# Fitting a minibinder to a bacterial nucleotidyl transferase domain

This site mixes exposed nonpolar side chains with acidic and basic ones. Covering a nonpolar surface frees it from water, but burying a charge without a partner is costly, and a binder has to manage both within a small area. The target is a bacterial polymerase nucleotidyl transferase domain-containing protein, and the sequence may represent just one domain of it.

Target sequence: MGKQEVINIIRDTKPELAIRYGVERLGLFGSYVRGQQRKRSDIDILVSFNREIDLFDFVDLREYLEARLQHKVDLVMESALKPAIGKRILAEVEYV

The binder is a 66-residue miniprotein with four helices.

Starting design: LSERQRKAYKYFKERIKRIRGRKRKFFILMLLMNFKGVSDEEADRIADSMTDEELIELVKEILKER

Modelled complex:
């Protein structure tokens, strides 16, 4: 599975995720965005929300994305990225 | 423990076993800042010294509150 296929799937889910979980933005980063993914590479996804969610919803969202992508997903909240340590992620992320 | 709590706890325990480096710090910052309301500066200091055992307890505490 390549970068564009992941982007297409994520794009298709965005309307439902916005309604169900309050997802504002979804971005792809890591090995998939760089085209360096291996067969078993996790898909690294950056997410932001326009409302408060609880930790249970966060786990449910990850599971939903894993089911749609048929790959393990490493989900990172954009709000947890501090500039110094998040710099590389923010430089490569492709928002959907 | 409810099924929802058990599922979430299992996920986080497994993630804590594998997560390293900057991704571990992002994970800890998320828990402290977004789910415990800790300030940016304090969360940064806590995250640098947090052990896996302390992180497991933090997850338990957050899941118990909800």
């Amino acid at each position: 599975m390549g970068k564009q296929e992941v982007i297409n799937i994520i794009r298709d889910t965005k309307p439902e995720l916005a309604i169900r979980y309050g997802v504002e933005r979804l971005g792809l980063f890591g090995s998939y965005v760089r085209g360096q993914q291996r067969k078993r590479s996790d898909i690294d996804i950056l997410v932001s929300f326009n409302r408060e969610i609880d930790l249970f919803d966060f786990v449910d969202l990850r599971e939903y994305l894993e089911a749609r992508l048929q790959h393990k997903v490493d989900l990172v909240m954009e709000s947890a990225l501090k500039p110094a340590i998040g710099k590389r992620i923010l430089a490569e992320v492709e928002y959907v | 423990l409810s099924e929802r709590q058990r599922k979430a706890y299992k996920y986080f325990k497994e993630r804590i076993k594998r997560i390293r480096g900057r991704k571990r710090k992002f994970f800890i910052l998320m828990l402290l800042m977004n789910f415990k309301g800790v300030s940016d500066e304090e969360a940064d200091r806590i995250a640098d010294s947090m052990t896996d055992e302390e992180l497991i307890e933090l997850v338990k505490e957050i899941l118990k509150e909800r």

All structures and binding effects described here are predicted by computer, and none is measured. Each step makes one or more substitutions in the running best, initially the starting design, and is judged against it.

## Around target Leu55, Phe56, Met77 and Ile85

Step 1. What does Phe12Leu, in binder helix 1, do?

Prediction: Predicted binding is stronger, and this design becomes the running best. Leucine lies against target Leu55 and Val59, just as phenylalanine does. Since the partners are unchanged, the contacts do not explain the gain, though a smaller, branched side chain may fit this spot more comfortably than a flat ring.

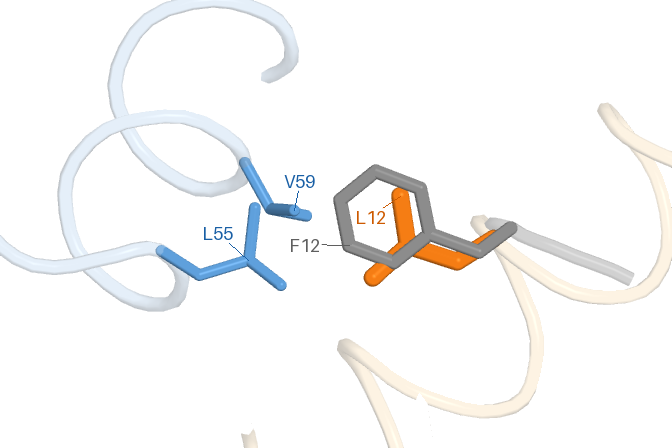
Phe12Leu is shown with the old side chain in gray, the new one in orange, and target Leu55 and Val59 in blue. Each close-up shows one of several predicted models, with close polar atoms joined by dashes; some don't hold up in repeat predictions, and the text doesn't count them.

Step 2. How does Leu63Met, in helix 4, fare?

Prediction: Predicted affinity holds steady, and Leu63 stays. Leucine touches target Leu55 and Phe56, whereas methionine reaches only Phe56. Another nonpolar side chain of similar size appears to be an adequate substitute.

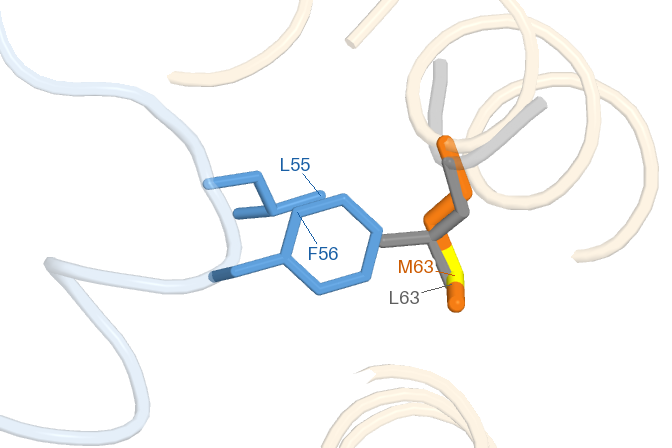
Leu63Met is shown beside target Leu55 and Phe56.

Step 3. What follows from Asn34Tyr, in helix 2?

Prediction: The predicted effect is neutral, so the substitution is not kept. Tyrosine retains the contact with target Met77 but lacks asparagine's hydrogen bond to target Ser79. Elsewhere, binder Asp40 settles against target Lys82. The hydrogen bond seems either dispensable or easily offset.

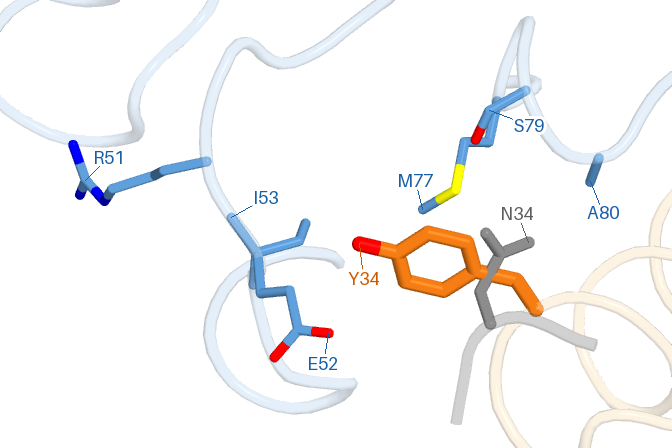
Asn34Tyr is shown with target Ile53, Met77, Ser79 and Ala80.

Step 4. What happens with Lys25Ile, also in helix 2?

Prediction: Predicted affinity rises, and Ile25 is carried forward. Both side chains rest against target Ile85, but isoleucine offers that nonpolar neighbor a compact, uncharged surface, which probably suits it better. Other changes may contribute: binder Met33 now touches target Lys82, binder Asp40 forms a salt bridge with that lysine, and binder Phe35 reaches target Phe58.

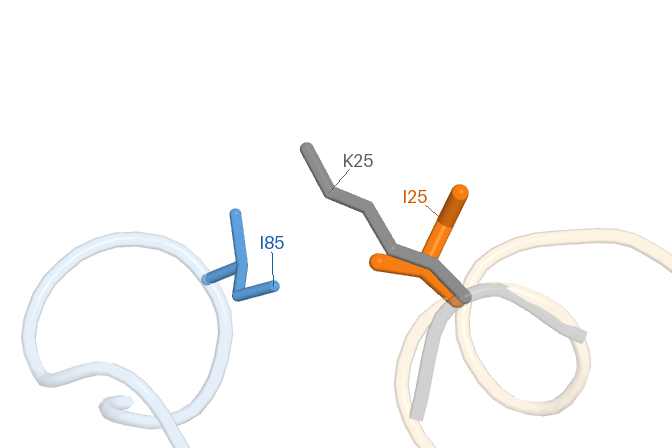
Lys25Ile is shown next to target Ile85.

Step 5. What is the effect of Gln5Glu, in helix 1?

Prediction: Predicted binding is about the same, and Gln5 remains. The two side chains are nearly alike in shape, and each lies against target Phe56. The added negative charge finds no partner on the target, which may be why it brings no benefit.

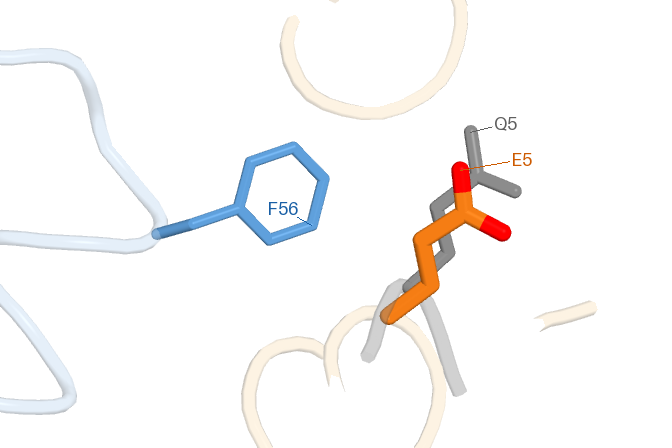
Gln5Glu is shown next to target Phe56.

Step 6. How does Arg4Gln/Tyr11Lys/Phe26Arg, spanning helices 1 and 2, fare?

Prediction: The predicted effect is strongly negative, and all three substitutions are dropped. The variant cannot be placed reliably on the target. In the running best, Arg4 forms salt bridges with target Asp54, Asp57 and Asp60 and touches Phe56. Binder Tyr11 meets target Val59 and Arg62, hydrogen bonding to the latter, and binder Phe26 nestles among target Leu81, Ile85, Gly86 and Ile89. Removing a paired charge and turning two aromatic residues into cations could each do harm, and this step cannot separate them.

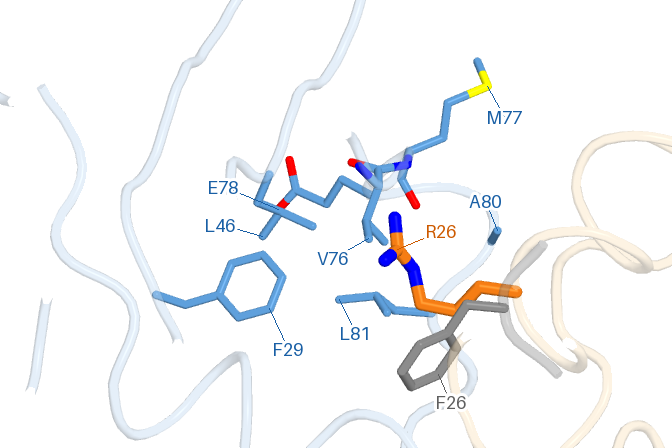
Phe26Arg, with the variant laid onto the earlier design's pose, is shown near target Val76, Met77, Ala80 and Leu81.

## Where helix 2 meets the target

Step 7. What does Asn34Arg do?

Prediction: There is little change in predicted affinity, and the running best stands. Arginine preserves both the contact with target Met77 and the hydrogen bond to Ser79, and it also leans against that serine. Binder Met30 gains a contact with target Ala80. Taken with the tyrosine result, this suggests that position 34 has room for quite different side chains.

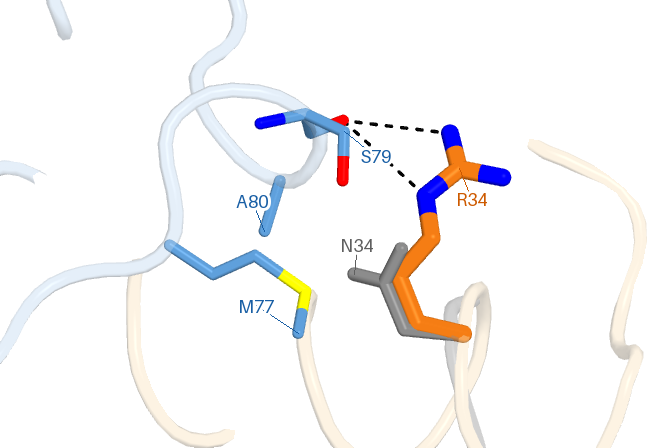
Asn34Arg is shown with target Met77, Ser79 and Ala80.

Step 8. What comes of Arg22Gln?

Prediction: Predicted binding is essentially unchanged, so glutamine is not adopted. Binder Arg22 sits close to target Arg88, putting two positive charges together. Glutamine removes that pairing and hydrogen bonds to the backbone of target Ile85, while binder Phe26 reaches target Val76. These changes look favorable, and the contacts leave the lack of a gain unexplained.

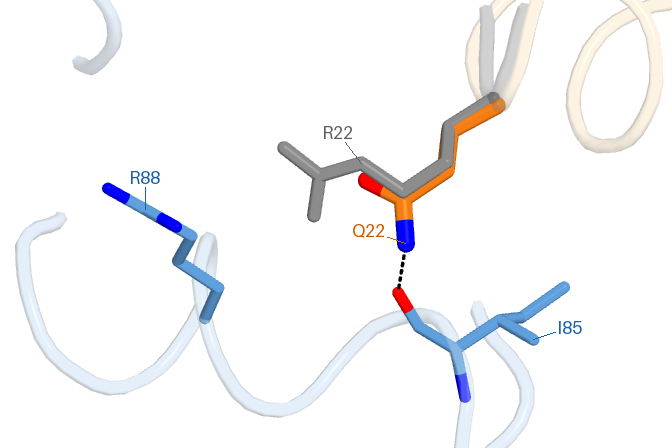
Arg22Gln is shown beside target Ile85 and Arg88.

Step 9. How does the design respond to Phe26Gly?

Prediction: Predicted affinity falls, and Phe26 is retained. The ring spans target Leu81, Ile85, Gly86 and Ile89, whereas glycine only grazes Ala80. A new contact between binder Met30 and target Ala80 does not make up the difference. The likely cost is uncovered nonpolar surface, and glycine may also loosen the helix.

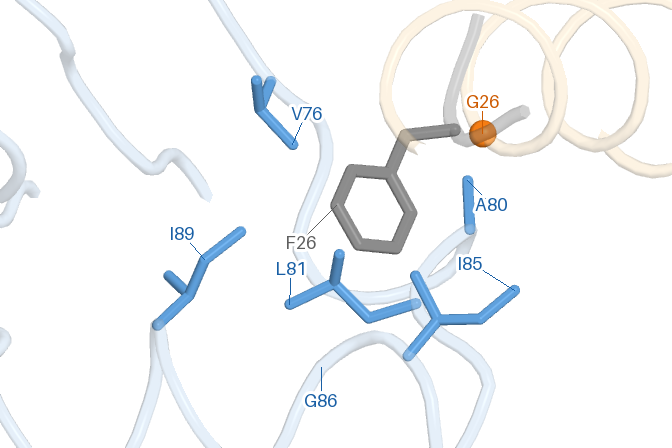
Phe26Gly is shown among target Ala80, Leu81, Ile85, Gly86 and Ile89.

Step 10. What is the effect of Met30Phe?

Prediction: Predicted binding is much weaker, and Met30 stays. Phenylalanine keeps methionine's contacts with target Phe58 and Met77 and adds Leu55, while binder Phe26 gains target Val76. However, binder Met33 loses target Lys82, and binder Asn34 loses both target Met77 and its hydrogen bond to Ser79. The rigid ring may lever this part of the helix away, so that a new local contact comes at its neighbors' expense.

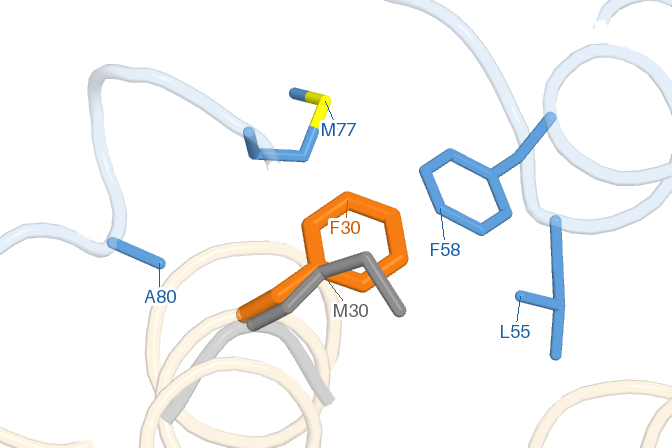
Met30Phe is shown with target Leu55, Phe58, Met77 and Ala80.

## Across the center and rim of the site

Step 11. What happens with Gln5Leu/Arg22Asp/Asn34Thr, in helices 1 and 2?

Prediction: The predicted effect is positive, and all three substitutions enter the running best. Leu5 presents a fully nonpolar side chain to target Phe56. Asp22 forms a salt bridge with target Arg88, replacing a pair of like charges. Thr34 keeps the contact with target Met77 but gives up the hydrogen bond to Ser79. Elsewhere, binder Phe26 gains target Val76, binder Tyr11 loses its hydrogen bond to target Arg62, and binder Phe35 loses target Phe58. The salt bridge and the leucine are both plausible sources of the gain, but no substitution here is tested alone.

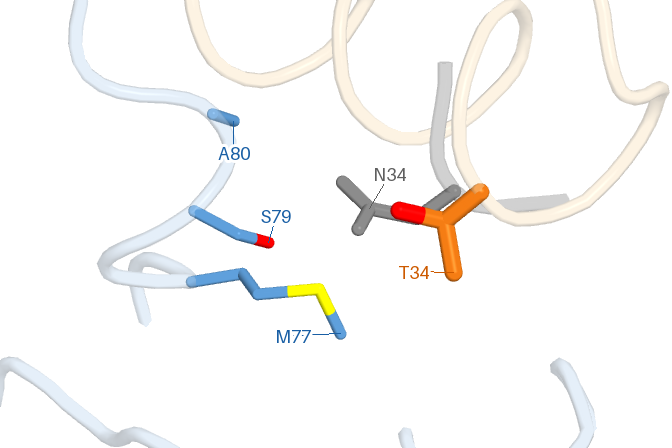
Asn34Thr is shown with target Met77, Ser79 and Ala80.

Step 12. What does Leu12Asn, in helix 1, do?

Prediction: Predicted affinity falls sharply, no dependable binding arrangement emerges, and Leu12 is kept. Asparagine is close to leucine in size, but its amide needs hydrogen-bond partners that the side chains of target Leu55 and Val59 cannot supply. Polarity is the probable problem.

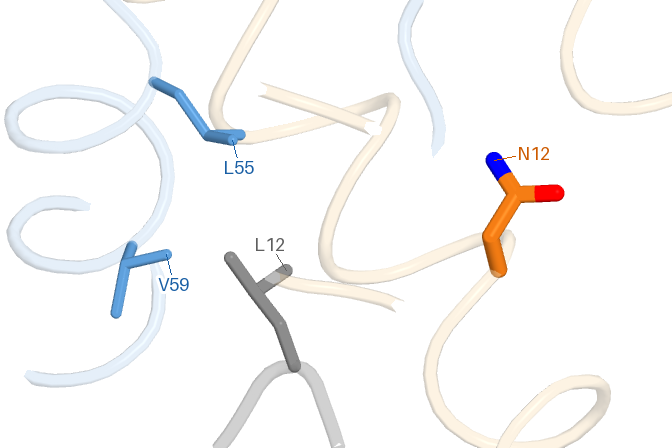
Leu12Asn, laid onto the earlier design's pose, is shown beside target Leu55 and Val59.

Step 13. How does Arg66Pro, at the binder's C-terminus, fare?

Prediction: The predicted effect is negligible, and Arg66 remains. Arginine lies against target Asp54 and Phe56 and forms a salt bridge with the aspartate, while proline makes no lasting contact. Interactions at a chain end may be worth little because the residue is mobile and exposed to water.

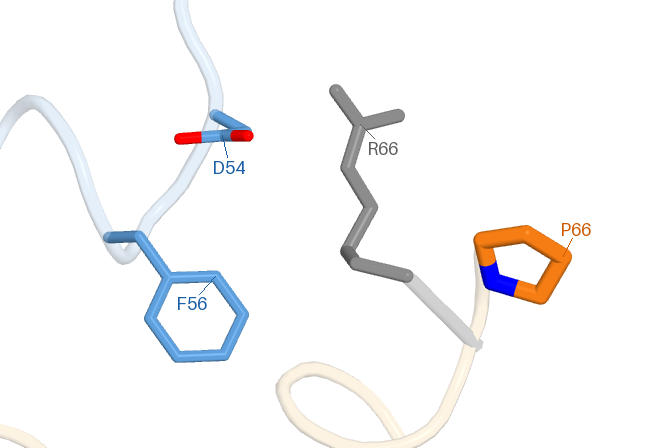
Arg66Pro is shown near target Asp54 and Phe56.

Step 14. What follows from Leu12Tyr/Lys23Phe/Thr34Ser, in helices 1 and 2?

Prediction: Predicted binding is far weaker, the binder's placement becomes uncertain, and the set is discarded. Tyr12 brings bulk and a hydroxyl to the spot facing target Leu55 and Val59. Phe23 cannot reproduce lysine's salt bridges with target Asp44 and Asp74, and Ser34 has one methyl group less to offer target Met77. The first two are the more drastic chemical changes, but their shares of the loss are unknown.

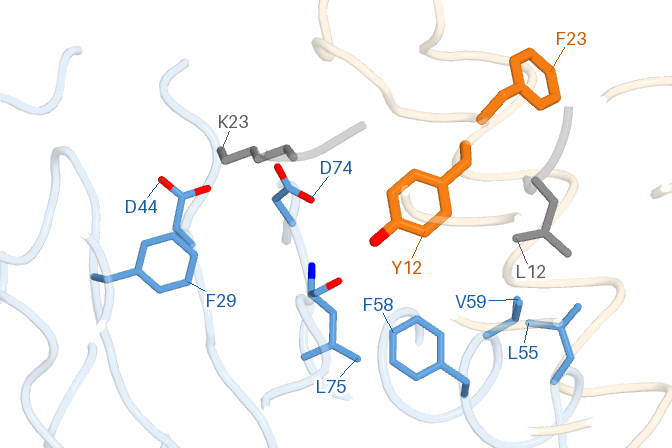
Lys23Phe and Leu12Tyr, laid onto the earlier design's pose, are shown with target Asp44, Leu55, Val59 and Asp74.

Step 15. What comes of Leu5Met/Arg18Gln/Phe26Val, in the same two helices?

Prediction: Predicted affinity stays about level, and none of the three is carried forward. Met5 still meets target Phe56, and position 18 has no persistent target contact before or after. Val26 keeps target Leu81 and Ile85 and adds Ala80, but loses Val76, Gly86 and Ile89. Binder Asp22 also comes to touch target Ile85. At least in this combination, a smaller nonpolar residue seems able to stand in for the ring.

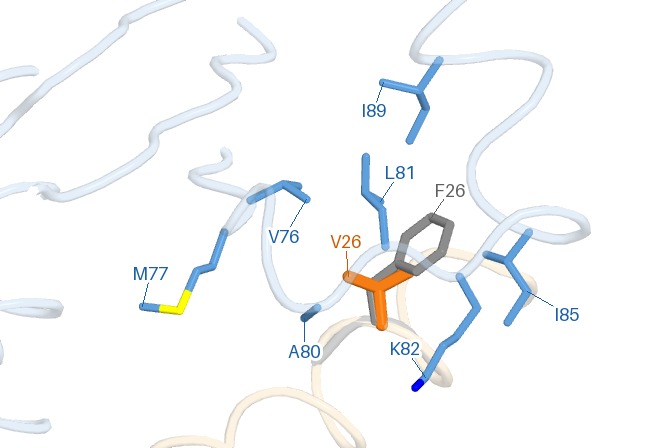
Phe26Val is shown among target Val76, Ala80, Leu81, Ile85 and Ile89.

## The aromatic positions of helix 2

Step 16. What is the effect of Phe35Met?

Prediction: The predicted effect is large and negative, so Phe35 stays. Its ring lies against target Asp54, Leu55 and Met77, and the methionine variant yields no trustworthy model of the complex. Nonpolar character alone appears insufficient here, and the ring's breadth or rigidity may matter.

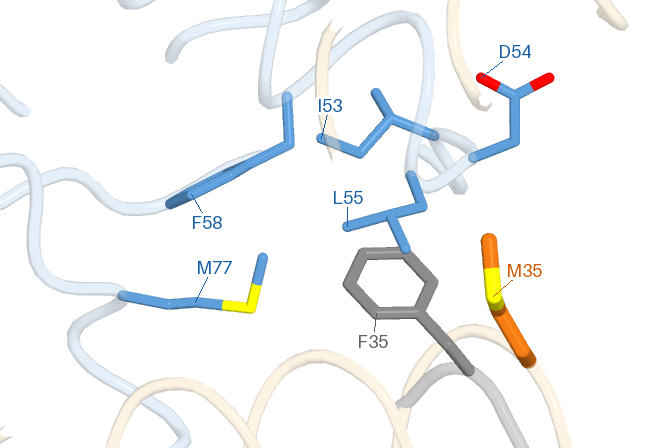
Phe35Met, laid onto the earlier design's pose, is shown with target Asp54, Leu55, Phe58 and Met77.

Step 17. How does Phe35Arg fare?

Prediction: Predicted affinity falls steeply, with no well-defined complex, and the running best is unchanged. Arginine might in principle pair with target Asp54, but it also brings a charge toward target Leu55 and Met77. As with methionine, losing the ring's fit is a likely cause.

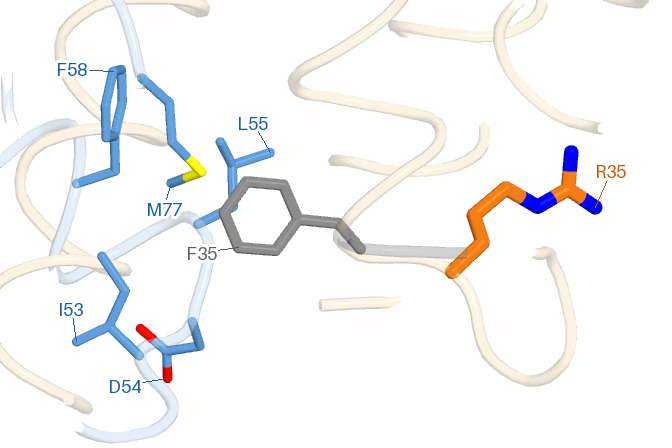
Phe35Arg, laid onto the earlier design's pose, is shown with target Asp54, Leu55, Phe58 and Met77.

Step 18. What does Phe26Lys do?

Prediction: Predicted binding is much weaker, the binder finds no convincing position, and Phe26 is retained. The ring covers target Val76, Leu81, Ile85, Gly86 and Ile89, none of which can balance a charge. Lysine's loss is larger than glycine's earlier one, which suggests that placing a charge on this patch costs more than leaving it bare.

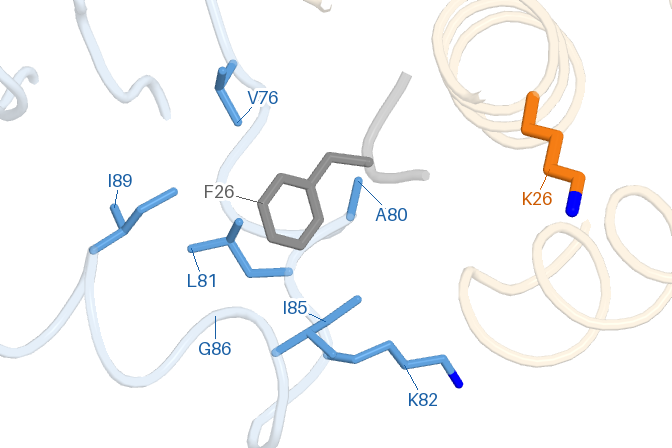
Phe26Lys, laid onto the earlier design's pose, is shown among target Val76, Leu81, Lys82, Ile85 and Ile89.

## The whole interface

The best design overall carries Gln5Leu/Phe12Leu/Arg22Asp/Lys25Ile/Asn34Thr, from steps 1, 4 and 11. Its predicted binding is far stronger than that of the starting design, and its interface is modelled with confidence.

Final design: LSERLRKAYKYLKERIKRIRGDKRIFFILMLLMTFKGVSDEEADRIADSMTDEELIELVKEILKER

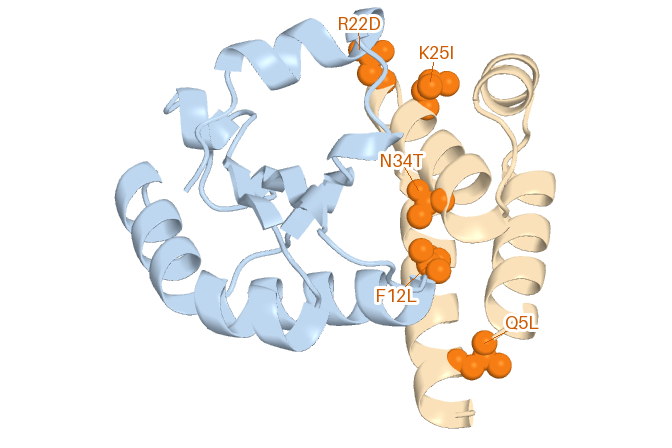
The final complex is shown with the target in pale blue, the binder in pale orange, and side chains that differ from the start as orange spheres.

The predictions favor a closely fitted nonpolar center. On the binder, that means leucine at 12 against target Leu55 and Val59, isoleucine at 25 against Ile85, flexible methionine at 30 against Phe58 and Met77, and phenylalanine at 35 against Leu55 and Met77. Position 26 calls for a nonpolar side chain over target Leu81 and Ile85, either phenylalanine or possibly valine.

Around that center, the favored design matches charges. Binder Arg4 and Lys7 pair with target Asp57, Asp60 and Glu63, binder Arg15 and Lys23 with the acidic patch of target Asp44 and Asp74, and binder Asp22 with target Arg88, although none of these salt bridges is tested in isolation. Binder positions 5, 34, 63 and 66 tolerate the single substitutions tried.

The predictions argue against a polar residue at 12, glycine or a positive charge at 26, a bulky ring at 30, and trading the ring at 35 for a flexible chain, whether charged or not.